Biochemist: How does this 85-residue minibinder sit on its target, a bacterial ASCH domain-containing protein?

Target: MPHNAPVRNPLDLSMGRFKEIETRSWKTNFTGRVAVHASKGFPKWAREFAEAERALGRIPARLPFGAIIGFVTIIGMRMTDDLAPQITAIEKLYGDYSPGRWGWMLCDAEPFPDNRIIPCRGSLGLWNVPAELGLRE

Starting binder: DEDESDAEKARRTWRLMLRDMKHFVRDALRLIRQLQRASEGEKRRIKRKIRRLFEKFRREMRALDFNTDDVDDLLEDWIEAVNKL

Structural biologist: Every structure and outcome here is computed, not measured in a laboratory. Binder helix 1 runs along the target's Trp45 to Leu56 helix and reaches its Ala89 to Pro99 stretch. Helix 3 covers the target's Phe49, Arg58 and Ile90.

Biochemist: Binder Ile32 touches target Leu56, Met61 in helix 2 grazes Ala89, and Leu74 meets Phe49. Will I32L+M61F+L74F let the binder engage more strongly?

Structural biologist: No, about as strongly, by prediction. Leu32 adds target Ala52 and Ala55, Phe61 rests on Ala89, and Phe74 adds Ile90 and Leu93. Lost backbone hydrogen bonds elsewhere may offset this packing.

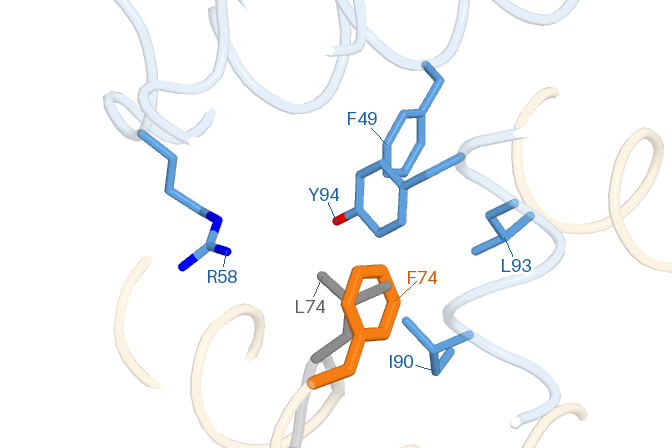
L74F near target Phe49, Ile90 and Leu93, with the old side chain gray, the new orange and target residues blue. The close-ups each come from a single predicted structure, whose polar contacts are dashed; the text follows the consensus of the predictions, so the two can differ.

Biochemist: In helix 1, Lys22 lies against target Trp45, and Leu29 against Glu48, Glu51 and Ala52. How does K22Q+L29I alter recognition?

Structural biologist: Predicted recognition is unchanged. Both keep their partners, suggesting that position 22 needs no charge.

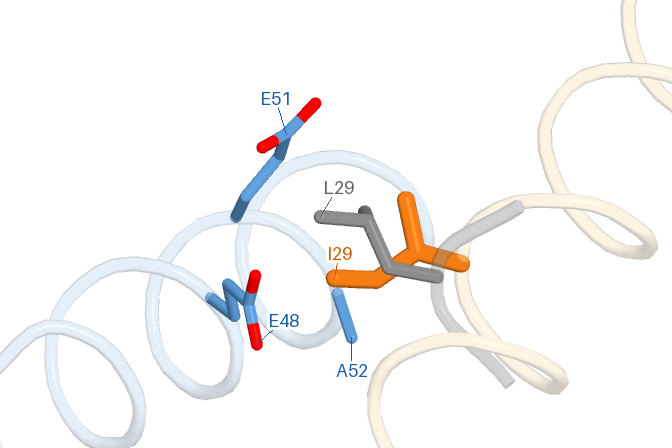
L29I beside target Glu48, Glu51 and Ala52.

Biochemist: Ala81 in helix 3 touches target Leu56. With L29N+A81F, is binding tightened or loosened?

Structural biologist: Greatly loosened, in prediction, with no reliable placement. Asparagine may spoil a nonpolar contact, or phenylalanine may crowd Leu56.

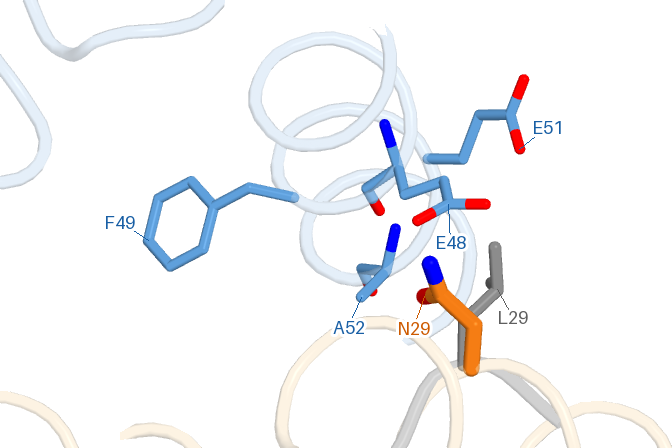
L29N overlaid on the parent's pose, near target Glu48, Glu51 and Ala52.

Biochemist: Binder Trp78 contacts target Phe49, Ala52, Glu53, Leu56 and Arg58, hydrogen-bonding to Glu53. Would I32F+W78E make a poorer binder?

Structural biologist: Yes, a far poorer one is predicted, without a settled pose. Glutamate removes a broad ring and puts negative charge near Glu53, though Phe32 could contribute.

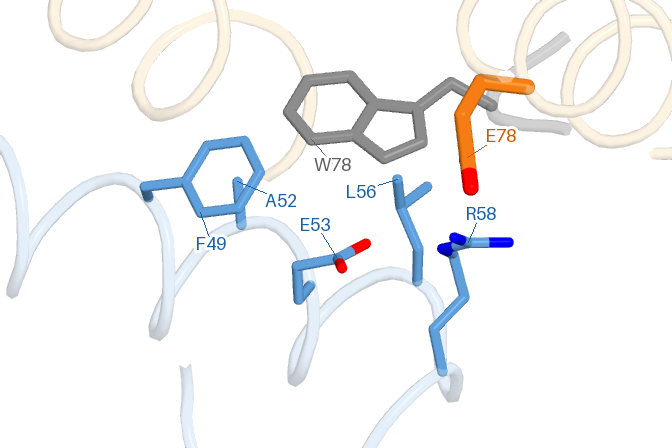
W78E overlaid on the parent's pose, near target Phe49, Glu53 and Leu56.

Biochemist: Binder Val25 touches target Glu48 and Phe49, while Asp70 hydrogen-bonds to Thr88 and the Ile90 and Glu91 backbone. Should V25M+D70Y+W78F leave binding intact?

Structural biologist: Expect a change, much for the worse, with the pose uncertain. Tyrosine cannot mimic that carboxylate, and phenylalanine lacks tryptophan's hydrogen-bond donor, but no substitution is isolated.

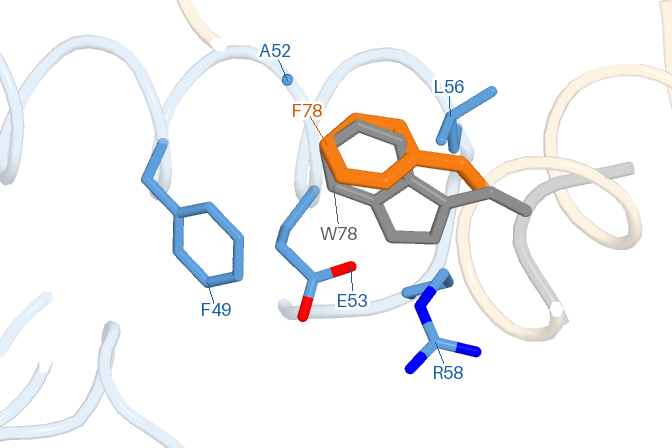
W78F overlaid on the parent's pose, near target Phe49, Glu53 and Leu56.

Biochemist: Ala7, early in helix 1, grazes target Pro99. Is A7M+K22R beneficial, detrimental or neutral?

Structural biologist: Neutral, as computed. Met7 only brushes target Asp81, and Arg22 keeps Trp45, which seemingly accepts various long side chains.

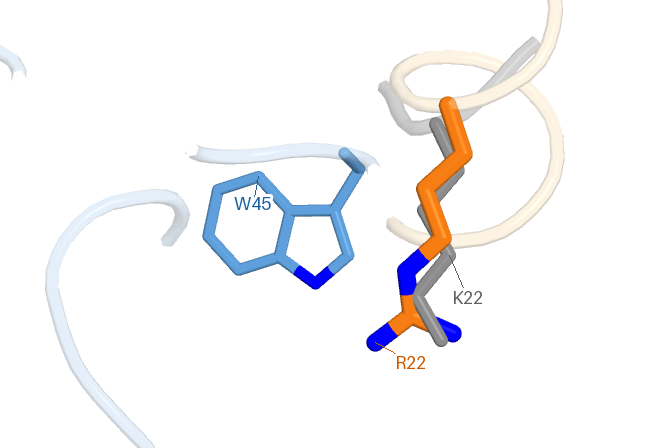
K22R beside target Trp45.

Biochemist: Binder Arg11 touches target Pro99, Val71 touches Ile90, and Asp77 forms a salt bridge with Arg58. Will R11K+V71I+D77S strengthen engagement?

Structural biologist: No, predicted strength is similar. Lys11 keeps Pro99 and Ile71 adds target Ala89. Ser77 gives up the salt bridge, which appears dispensable.

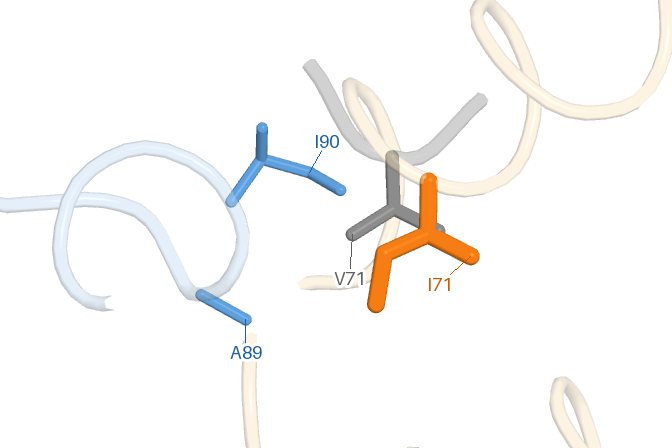
V71I beside target Ala89 and Ile90.

Biochemist: Binder Trp14 rests on target Asp96, Tyr97 and Ser98, while Lys47 in helix 2 has no lasting partner. How does W14H+K47R+D77A alter recognition?

Structural biologist: Modelled recognition is unchanged. His14 touches target Ala84 and hydrogen-bonds to the Tyr97 and Ser98 backbone, Arg47 stays unengaged, and losing the salt bridge again seems harmless.

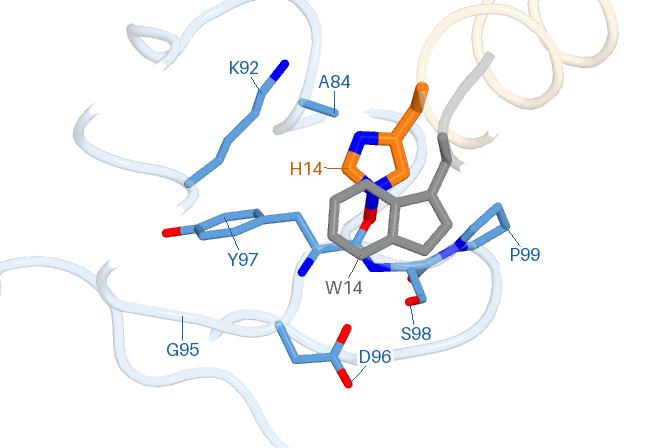
W14H near target Ala84, Tyr97 and Ser98.

Biochemist: Binder Met17 leans on target Lys92. Does W14I+M17R+V25I tighten or loosen binding?

Structural biologist: Seemingly neither, in prediction. Arg17 shifts to target Ala89 and Ile25 keeps valine's partners. Ile14 loses steady contact and binder Arg11 leaves Pro99, so that edge probably contributes little.

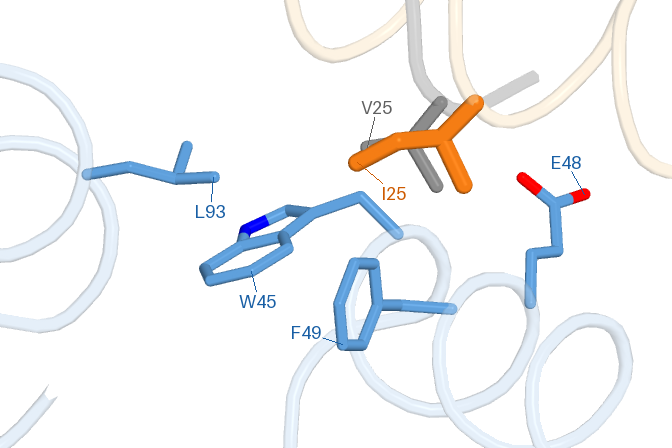
V25I beside target Glu48 and Phe49.

Biochemist: Phe66, in the binder's loop before helix 3, covers target Ala89 and Lys92. Would W14R+F66V make a poorer binder?

Structural biologist: No, a far better one is predicted, and it becomes the parent sequence. Arg14 hydrogen-bonds to the target backbone at Lys92, Leu93 and Gly95, while Val66 keeps Ala89. Binder Leu18 and Met21 gain Trp45. Arginine plausibly suits the carbonyls at this helix end, although the smaller valine may share the credit.

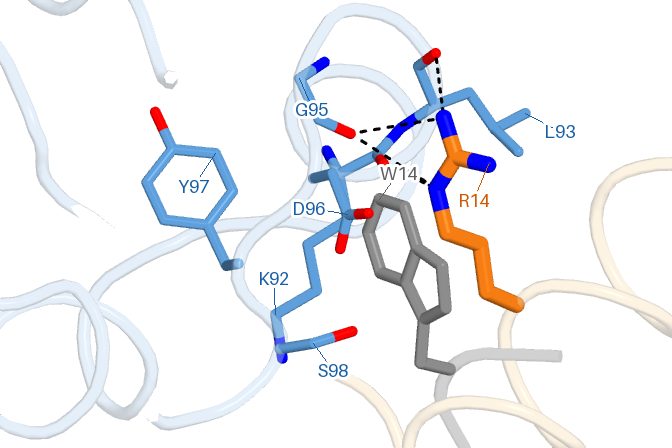
W14R near target Lys92, Leu93 and Gly95.

Biochemist: Binder Phe57 in helix 2 has no steady partner, and Asp69 grazes target Thr88. Should V25S+F57W+D69N leave binding intact?

Structural biologist: Expect a change for the better, making this mutant the parent sequence. Ser25 hydrogen-bonds to the target's Trp45 backbone and touches Phe49, Trp57 reaches Ile90, and Asn69 is unengaged. Binder Met21 gains Phe49, though Arg14 releases Gly95. A closer fit at 25 or added bulk at 57 could explain it.

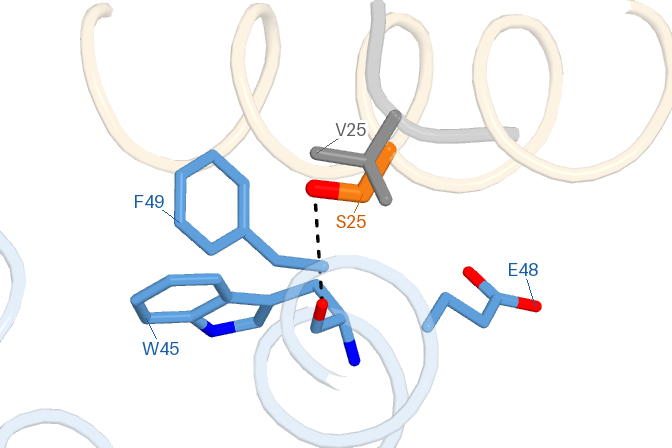
V25S beside target Trp45, Glu48 and Phe49.

Biochemist: With Ser25 against target Trp45 and Ala81 against Leu56, which label fits S25H+A81M: beneficial, detrimental or neutral?

Structural biologist: Strongly detrimental, by prediction. His25 trades the Trp45 hydrogen bond for one to target Tyr94, Met81 adds Arg58, and binder Arg14 loses Lys92. The larger side chains may displace the binder.

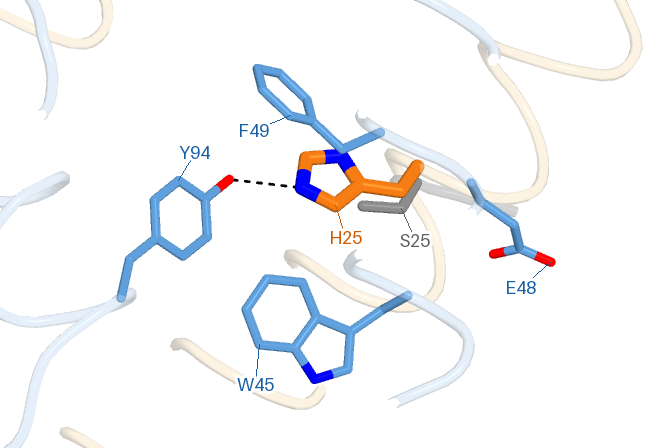
S25H near target Trp45, Phe49 and Tyr94.

Biochemist: Binder Met17 now touches target Ala89 and Leu93, Val66 touches Ala89, and Leu74 spans Phe49 and Ile90. Will M17Y+V66T+L74A strengthen engagement?

Structural biologist: No, predicted engagement is much weaker. Tyr17 keeps its partners, Thr66 loses steady contact, and Ala74 only skims Ile90. I suspect a gap over the hydrophobic Phe49.

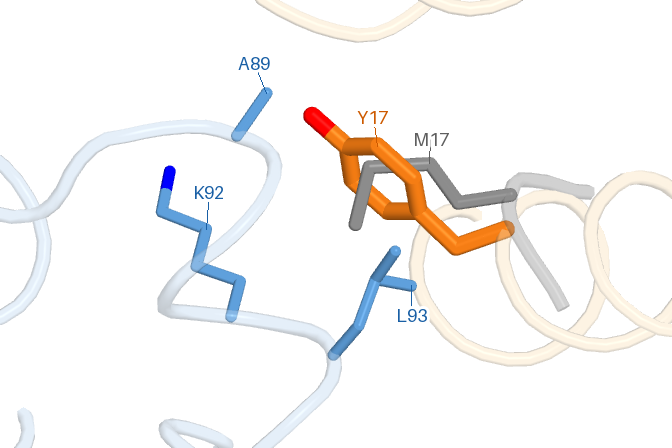
M17Y near target Ala89, Lys92 and Leu93.

Biochemist: Binder Arg26 hydrogen-bonds through its backbone to target Glu48, and loop residue Thr68 grazes Ala89. How does R26H+T68Y alter recognition?

Structural biologist: Computed recognition is unchanged. His26 also bonds to Glu48 and Tyr68 stays marginal, so both positions look permissive.

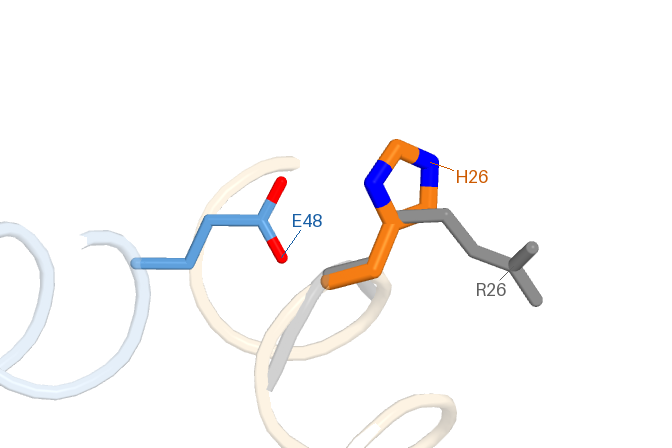
R26H beside target Glu48.

Biochemist: Ser25 and Ala81, facing target Trp45 and Leu56, both lie in helices. Does S25P+A81P tighten or loosen binding?

Structural biologist: Loosened, by the look of the prediction. Pro25 adds target Glu48 and Pro81 adds Arg58, but the Trp45 hydrogen bond goes, as do binder Arg14's bonds to Lys92 and Leu93. Proline probably distorts the helices.

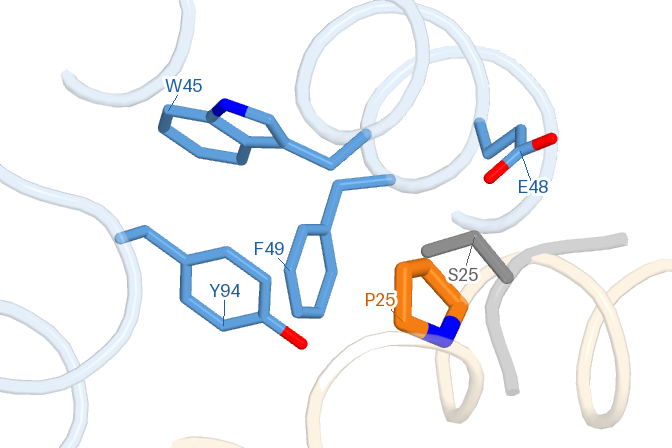
S25P near target Trp45, Glu48 and Phe49.

Biochemist: Arg33 in helix 1 forms a salt bridge with target Glu51. Would R26Q+R33Y+V66A make a poorer binder?

Structural biologist: No, it is predicted to be about as good. Tyr33 hydrogen-bonds to Glu51 and touches target Ala55, while Gln26 only brushes Lys44 and Glu48. Ala66 lets go of Ala89, but binder Met61 and Asp65 reach it, perhaps compensating.

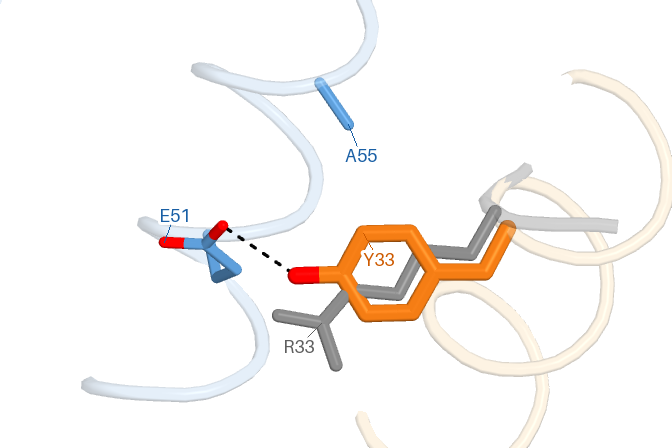
R33Y beside target Glu51 and Ala55.

Biochemist: Binder Asp70 now also bonds to the target's Ala89 backbone, Leu74 still covers Phe49, and terminal Leu85 grazes Leu56. Should D70L+L74A+L85V leave binding intact?

Structural biologist: Expect a change, much for the worse, with no trustworthy pose. Leucine cannot accept aspartate's hydrogen bonds, and alanine again removes hydrophobic cover, so both are suspects.

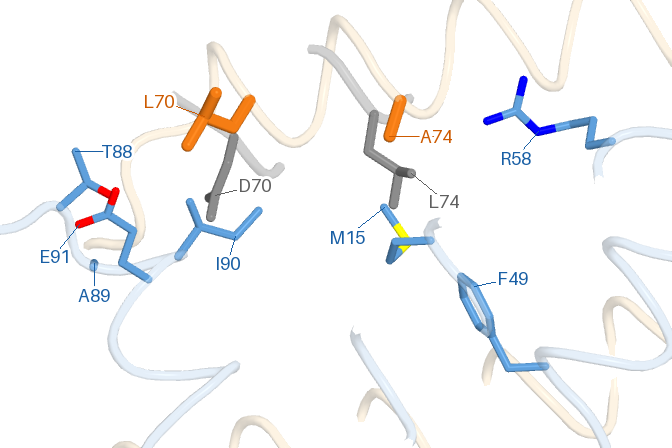
D70L+L74A near target Phe49, Thr88, Ile90 and Glu91.

Biochemist: Which design comes out best?

Structural biologist: The one carrying W14R+V25S+F57W+F66V+D69N, predicted to bind far better than the start, with a confidently modelled interface.

Final binder: DEDESDAEKARRTRRLMLRDMKHFSRDALRLIRQLQRASEGEKRRIKRKIRRLFEKWRREMRALDVNTNDVDDLLEDWIEAVNKL

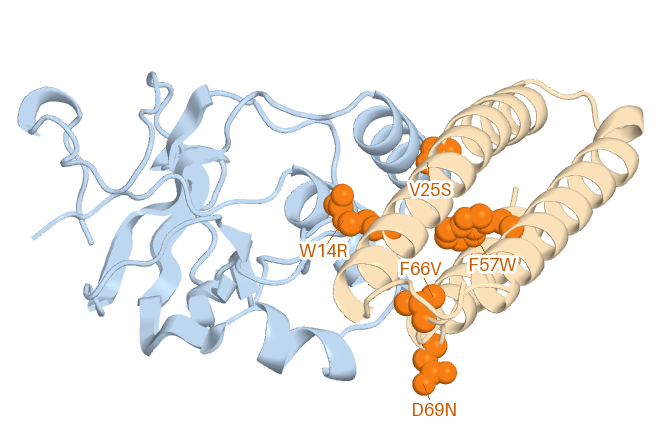
The final complex, with the target pale blue, the binder pale orange and side chains that differ from the start as orange spheres.

Biochemist: What does this target want from a binder?

Structural biologist: The predictions favor hydrophobic cover over its Trp45, Phe49, Leu56, Ile90 and Leu93, supplied by binder Leu18, Met21, Leu74 and Trp78, with leucine or isoleucine at 29 and 32. They also favor hydrogen bonds to the target's backbone from Arg14, Ser25 and Asp70. Val66 and Trp57 each arrived in an improved mutant, while positions 22, 26, 33 and 77 tolerate change, even at the cost of a salt bridge.

They disfavor replacing Asp70 or Trp78, shrinking Leu74, enlarging Ala81, and placing asparagine at 29 or histidine or proline at 25. Since every mutant combines substitutions, these individual assignments remain inferences.